# Shaping a minibinder for adenosylcobinamide kinase

A phenylalanine on one helix of adenosylcobinamide kinase, from Eubacteriales, lies where two helices of a 65-residue minibinder meet the enzyme. Around it, hydrophobic side chains mingle with charged loops.

Target sequence: MSKVIMVTGGSRSGKSVIAEQKAKEYGKRSVLYLATAIPIDDDMKERIRMHQERRDPEWGTYEGYRDLGEVVKNTEKNTILLDCVTVMITNILFEEEERDFDKISASEVEKLESEVIKELTNLVKAIRDEDKTLIIVSNEVGMSIVPSYRLGRIFSDISGKANQVLASLSDEVYVAISGLPLRLK

Starting binder: MSSRRFIEQLYEFLDLQFRILNDDKDFILSVYYRIKRILERRVDEEDRDEVEEYFERMGERIESN

Co-folded model of the target and the binder:
């Protein structure tokens, strides 16, 4: 039976540790880590490689944030850990490097939001279709100081919508507070 | 082709990401390098020194975190 678990939290909440523990519980060694923090040059590759060594060496890693449903269908791993939705959103917002968020139209913002939501809903659908387990890590951006500038508001609004959709699609939802999971669903 | 406002919006965004992601250097570094690359490719010569200095300061901030 498929399972979707969402772990949210603020900065320094312990959400990633909680999510990794859940992934180990359900998948043991059969975990595919979806690394949304993908390297874009050699200097970044080296720094990210130095920091990624804490995970179980038998876990797989996929670097990407697009077409994740197809990644799920193509892996033999039974448990998927997505860490994190916040960086995924950032990557999608900046695919067009010359985009000026002060001039962006409401319809362009809606399109970016729809692209984020579609990736996440396709991912969950693939998990259900393949009878796998998904652990999702996301930030509670609204629990932090919300910036007054346009790009920050756009990012925060898309993140909030993504979290609402994911929570609706999840079987279990936790918020991490001070290293402790509080079950919301 | 960078306007002054384009540079400022990316600085503001990186500061937000630092606040949100400050407990995970891999994620902060991912956003840091993406924004750094965009600005290095797009800033005019007159802004280049300032942009380089900004990212030097932000890099030190990440390492001290």
């Amino acid at each position: 039976m498929s399972k979707v678990i969402m772990v949210t939290g603020g900065s320094r909440s312990g959400k990633s540790v909680i999510a990794e523990q859940k992934a180990k519980e359900y998948g043991k060694r059969s975990v595919l880590y979806l690394a949304t923090a993908i390297p874009i040059d050699d200097d970044m590759k080296e720094r990210i490689r130095m920091h990624q060594e804490r995970r179980d060496p038998e876990w797989g890693t996929y670097e990407g944030y697009r077409d994740l449903g197809e990644v799920v269908k193509n892996t033999e791993k039974n448990t998927i850990l997505l860490d994190c939705v916040t960086v995924m959103i950032t990557n999608i917002l900046f695919e067009e490097e010359e985009r000026d968020f002060d001039k962006i139209s409401a319809s362009e913002v809606e399109k970016l939001e729809s692209e984020v939501i579609k990736e996440l809903t396709n991912l969950v659908k693939a998990i259900r279709d393949e009878d796998k387990t998904l652990i999702i890590v996301s930030n509670e951006v609204g629990m932090s100081i919300v910036p007054s500038y346009r790009l920050g508001r756009i990012f925060s609004d898309i993140s909030g919508k993504a979290n609402q959709v994911l929570a609706s699609l999840s079987d279990e939802v936790y918020v991490a507070i001070s290293g402790l999971p509080l079950r919301l669903k | 082709m960078s306007s002054r406002r384009f540079i400022e919006q990316l600085y503001e965004f990186l500061d937000l990401q630092f606040r949100i992601l400050n407990d995970d250097k891999d994620f902060i570094l991912s956003v840091y390098y993406r924004i750094k690359r965009i600005l290095e490719r797009r800033v005019d010569e007159e802004d280049r020194d300032e942009v380089e200095e900004y990212f030097e300061r932000m890099g030190e901030r990440i390492e001290s975190n």

That phenylalanine is the target's F94, touched by binder residues L10, F13, R34, I35 and I38. All structures and binding effects here are computed predictions, not measurements. Each candidate makes one change to the parent, the best design so far.

## 1. N65D

Following N65D, the binder is predicted to bind about as strongly as before. Its terminal N65 hydrogen-bonds to the target's R12, while aspartate finds no steady partner despite its complementary charge. The bond appears dispensable, and the parent stays.

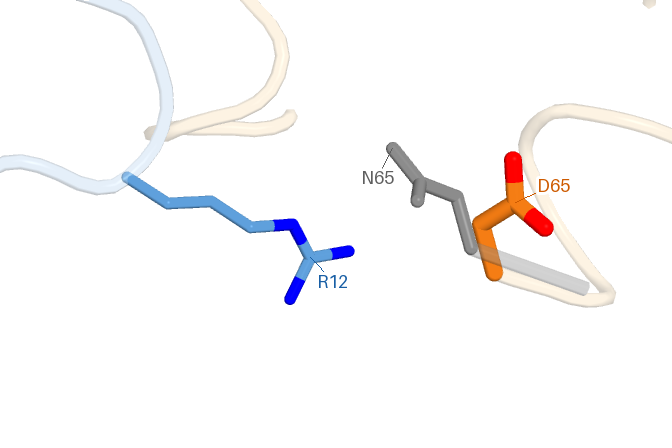
N65D near the target's R12, with the old side chain gray, the new one orange and target residues blue. Here and below, any dashes link polar atoms that lie close in one sampled model; some don't hold up in repeat predictions, and the text doesn't count them.

## 2. Y33L

Y33L is predicted to preserve affinity. In helix 2, the binder's tyrosine hydrogen-bonds to the target's D43 and R47 and rests against M44 and R47. Leucine keeps only M44, suggesting that the polar contacts add little overall. The parent keeps tyrosine.

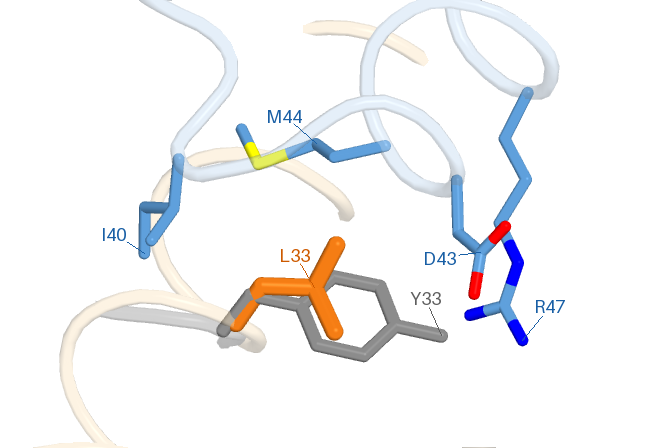
Y33L with target residues I40, D43, M44 and R47.

## 3. Q9N

Once Q9N is made, the modelled interaction holds steady. The shorter amide, in helix 1, trades contact with the target's F101 for a hydrogen bond to D102. Elsewhere, the binder's F13 gains a backbone bond to target Y149, while its Y33 loses target R47. Either amide seems acceptable, and Q9 stays.

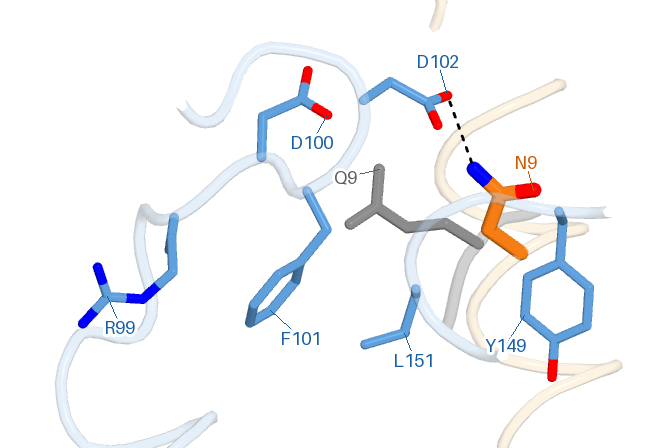
Q9N beside the target's R99 to D102, Y149 and L151.

## 4. Q17V

With Q17V, predicted binding stays put. Glutamine in helix 1 leans on the target's F155, whereas the shorter valine makes no lasting contact. Binder I35 also slips off target F94. Neither loss seems costly, and the parent is unchanged.

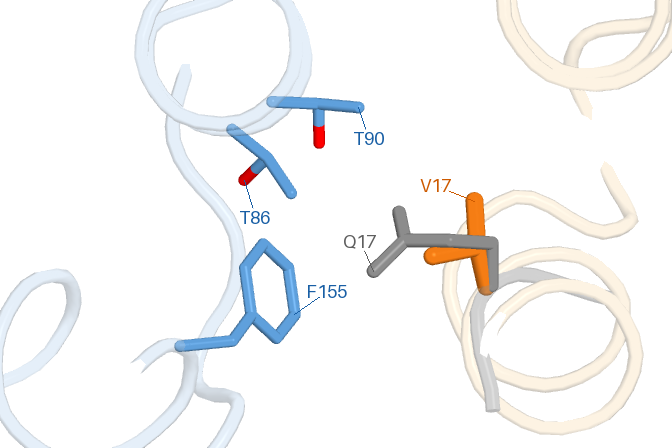
Q17V with target residues T86, T90 and F155.

## 5. E63D

After E63D, the binder is expected to hold the target about as well as before. Both acids form a salt bridge from helix 3 to the target's R47, so the shorter reach appears sufficient. The change is not carried forward.

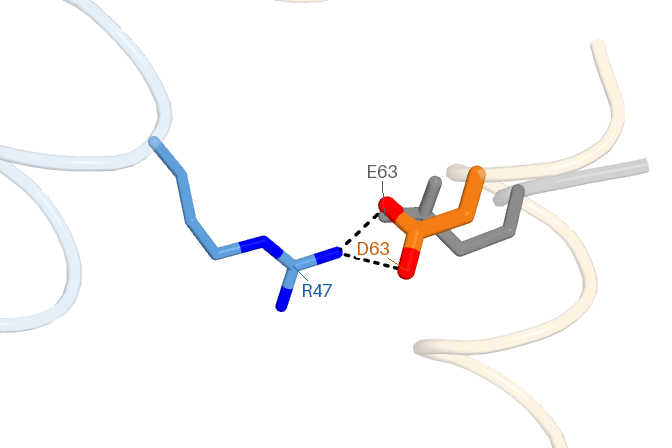
E63D beside the target's R47.

## 6. R42Y

R42Y comes out as affinity-enhancing in the prediction. The binder's R42, in helix 2, forms a salt bridge with the target's E98. Tyrosine gives that up, but lies against both E97 and E98 and hydrogen-bonds to E97. This acidic loop apparently does not need a positive charge at position 42. R42Y becomes the parent.

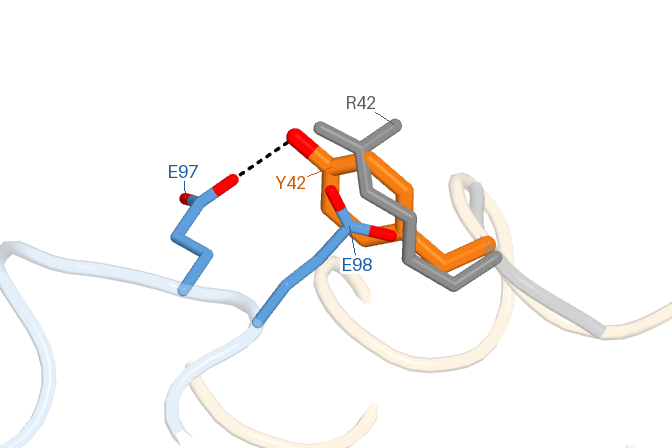
R42Y with the target's E97 and E98.

## 7. R34W

Once R34W is made, the predicted interaction is severely undermined. From helix 2, arginine hydrogen-bonds to the target's N91 and the backbone of F94, and nestles against both residues. With tryptophan, no reliable bound arrangement emerges, so there are no new contacts to read. A rigid ring probably cannot replace arginine's flexible reach and hydrogen-bond donors. R34 stays.

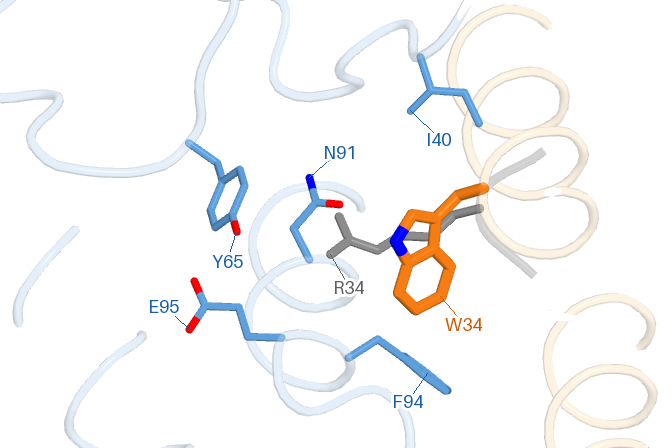
R34W among target residues I40, Y65, N91, F94 and E95.

## 8. Y42N

Computed binding with Y42N stays about level. Asparagine only grazes the target's E97 and E98, while binder Q9 picks up a hydrogen bond to target D100. Since tyrosine's contacts can go at little cost, the earlier gain may owe more to removing arginine than to adding a ring. The parent keeps Y42.

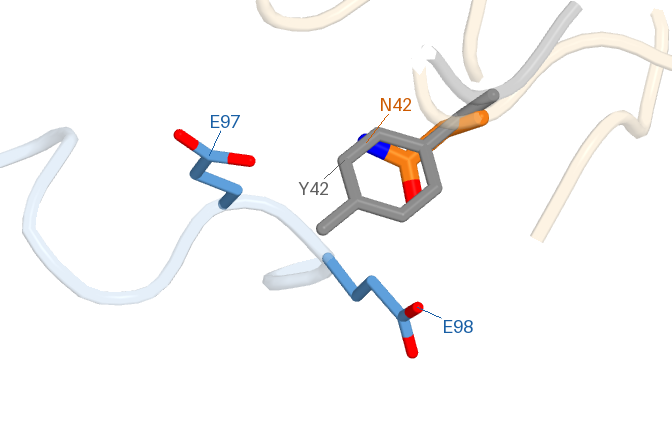
Y42N beside the target's E97 and E98.

## 9. D23L

Following D23L, the binder is predicted to bind more weakly. In the loop between helices 1 and 2, aspartate touches the target's R12 and hydrogen-bonds to its backbone. Leucine cannot make that bond and instead meets target T86, which binder L21 loses. The likely cost is a lost polar anchor and a shifted loop. D23 is retained.

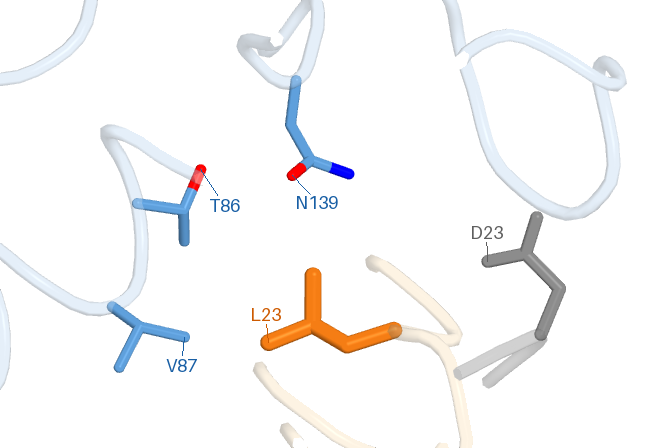
D23L, with the old binder laid onto the new pose, near target residues T86, V87 and N139.

## 10. F13Y

F13Y is predicted to enhance affinity. This helix 1 ring sits among the target's T90, F94, L151 and F155. Tyrosine keeps them all, reaches L93 and hydrogen-bonds to T90, while binder Q9 gains bonds to target D100 and D102. The hydroxyl plausibly suits a hydrophobic pocket with a polar partner in its wall. F13Y joins R42Y in the parent.

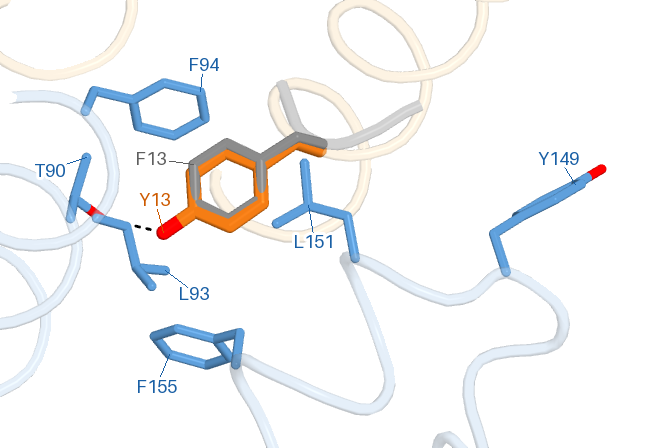
F13Y among target residues T90, L93, F94, Y149, L151 and F155.

## 11. K25F

With K25F in place, the modelled interaction is preserved. Lysine, early in helix 2, rests against the target's H51, and phenylalanine touches R47 as well. Neighboring contacts are both gained and lost, which may explain why the ring brings no net benefit. K25 stays.

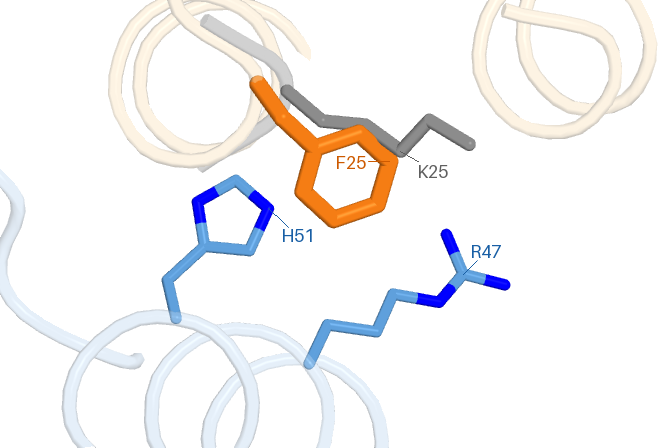
K25F with the target's R47 and H51.

## 12. Q9I

With Q9I, predicted binding goes down. In this parent, glutamine hydrogen-bonds to the target's D100, D102 and F101 backbone. Isoleucine has no polar group to offer and settles against L151 instead. Together with the tolerated asparagine, this suggests that the loop prefers a hydrogen-bonding partner. The parent keeps Q9.

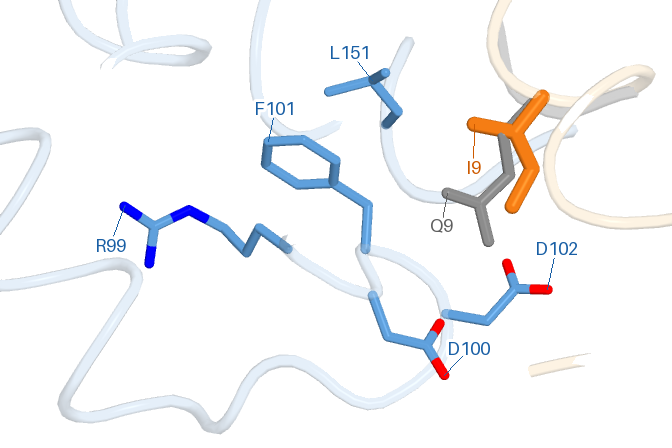
Q9I near the target's R99 to D102 and L151.

## 13. R19E

After R19E, the binder is expected to bind much as before. Arginine in helix 1 only brushes the target's S11, and the glutamate variant makes a backbone hydrogen bond to it. Charge seems to matter little at this marginal position, and the parent stands.

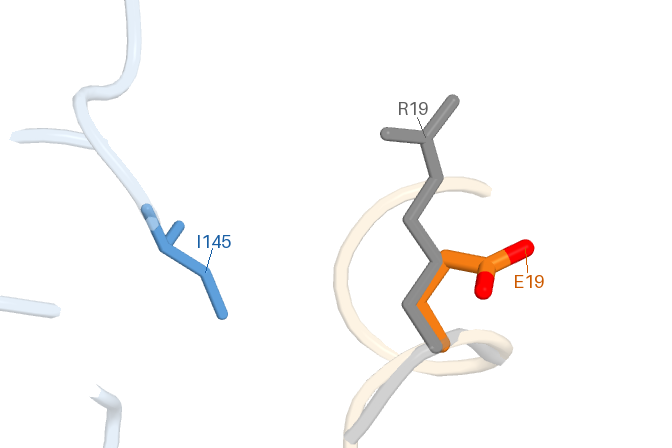
R19E near the target's I145.

## 14. F27Y

F27Y registers as affinity-preserving in the prediction. In helix 2, phenylalanine contacts the target's A37, D83, C84 and V87. Tyrosine adds a hydrogen bond to D83 but loses A37, and the exchange may simply balance out. It is not adopted.

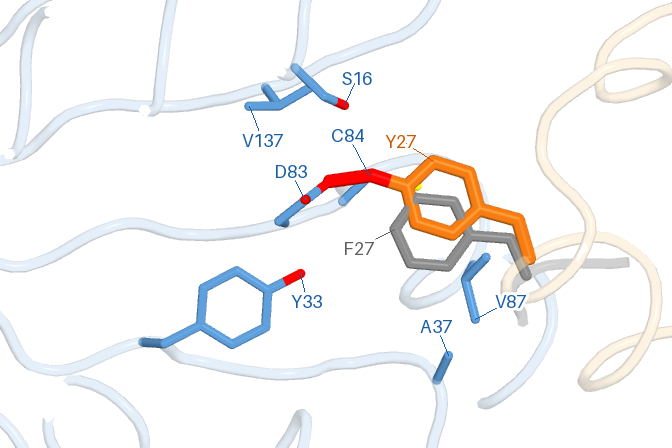
F27Y among the target's S16, Y33, A37, D83, C84, V87 and V137.

## 15. L21D

Once L21D is made, the computed interaction weakens sharply. Leucine at the end of helix 1 lies against the target's T86. Aspartate loses that contact and puts a negative charge near target D83, while binder Q9 loses its bonds to target D100 and D102. Repulsion and lost hydrophobic contact probably both contribute. L21 stays.

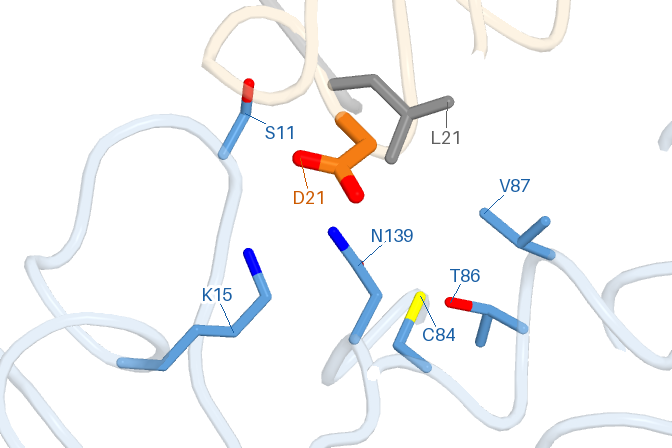
L21D with target residues S11, K15, C84, T86, V87 and N139.

## 16. L16I

Predicted binding with L16I hardly moves. Leucine in helix 1 skims the target's G152 and F155, whereas isoleucine settles against I145 and P147. Binder E8 gains a hydrogen bond to target Y149, but Q9 loses bonds to target F101 and D102. Either hydrophobic shape seems to serve, and the parent keeps leucine.

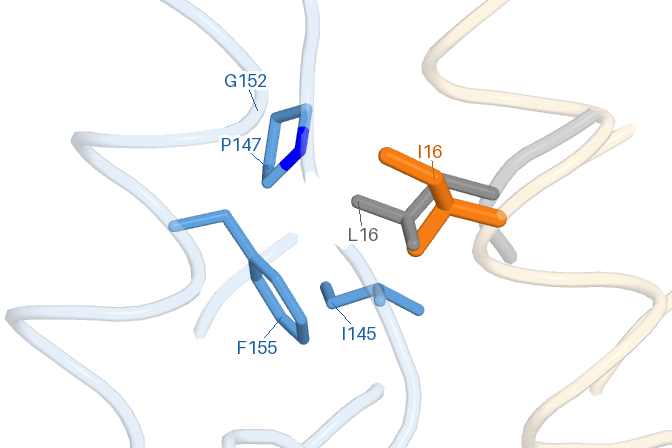
L16I with target residues I145, P147, G152 and F155.

## 17. F27N

Following F27N, the binder is predicted to bind more strongly. Asparagine gives up the ring's contacts with the target's A37 and C84, keeps V87 and hydrogen-bonds to D83. Tyrosine also bonded to D83 without a gain, so a compact polar group may fit better beside this acid. Elsewhere, binder R34 gains a bond to the backbone of target N91, while Q9 loses those to target D100 and D102. F27N is carried forward.

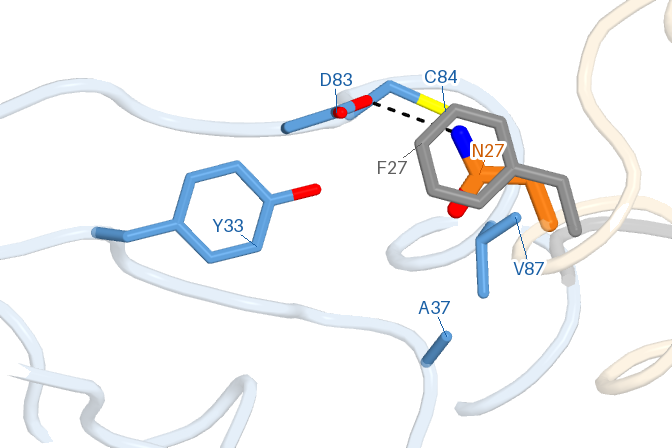
F27N among the target's Y33, A37, D83, C84 and V87.

## What this target wants

The best design combines F13Y + F27N + R42Y. It is predicted to bind far better than the starting binder, with a confidently modelled interface.

Final binder: MSSRRFIEQLYEYLDLQFRILNDDKDNILSVYYRIKRILERYVDEEDRDEVEEYFERMGERIESN

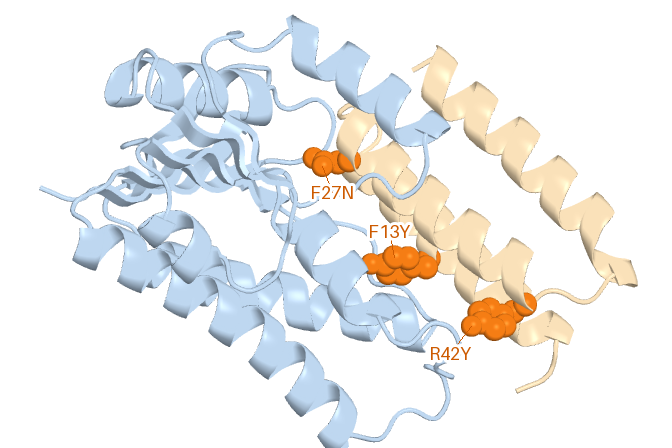
The final complex, with the target pale blue, the binder pale orange and the changed side chains as orange spheres.

The predictions favor a hydrophobic core with well-placed polar groups. At binder position 13, tyrosine fills the pocket around the target's F94 and F155 and bonds to T90. Binder L10, I20, V31, I35 and I38 extend that core, though they remain untested. Position 21 favors leucine over an acid, and position 27 a small amide facing target D83.

Around the core, the predictions favor arginine at binder position 34 for the target's N91, aspartate at 23 for the R12 backbone, and an amide at 9 for the loop around F101. At 42, tyrosine improves on arginine, and asparagine does about as well as tyrosine. Binder positions 16, 17, 19, 25, 33, 63 and 65 tolerate the changes tried.

The changes to avoid, by these predictions, are a bulky ring at 34, a negative charge at 21 near the target's D83, and hydrophobic replacements for the hydrogen-bonding side chains at 9 and 23.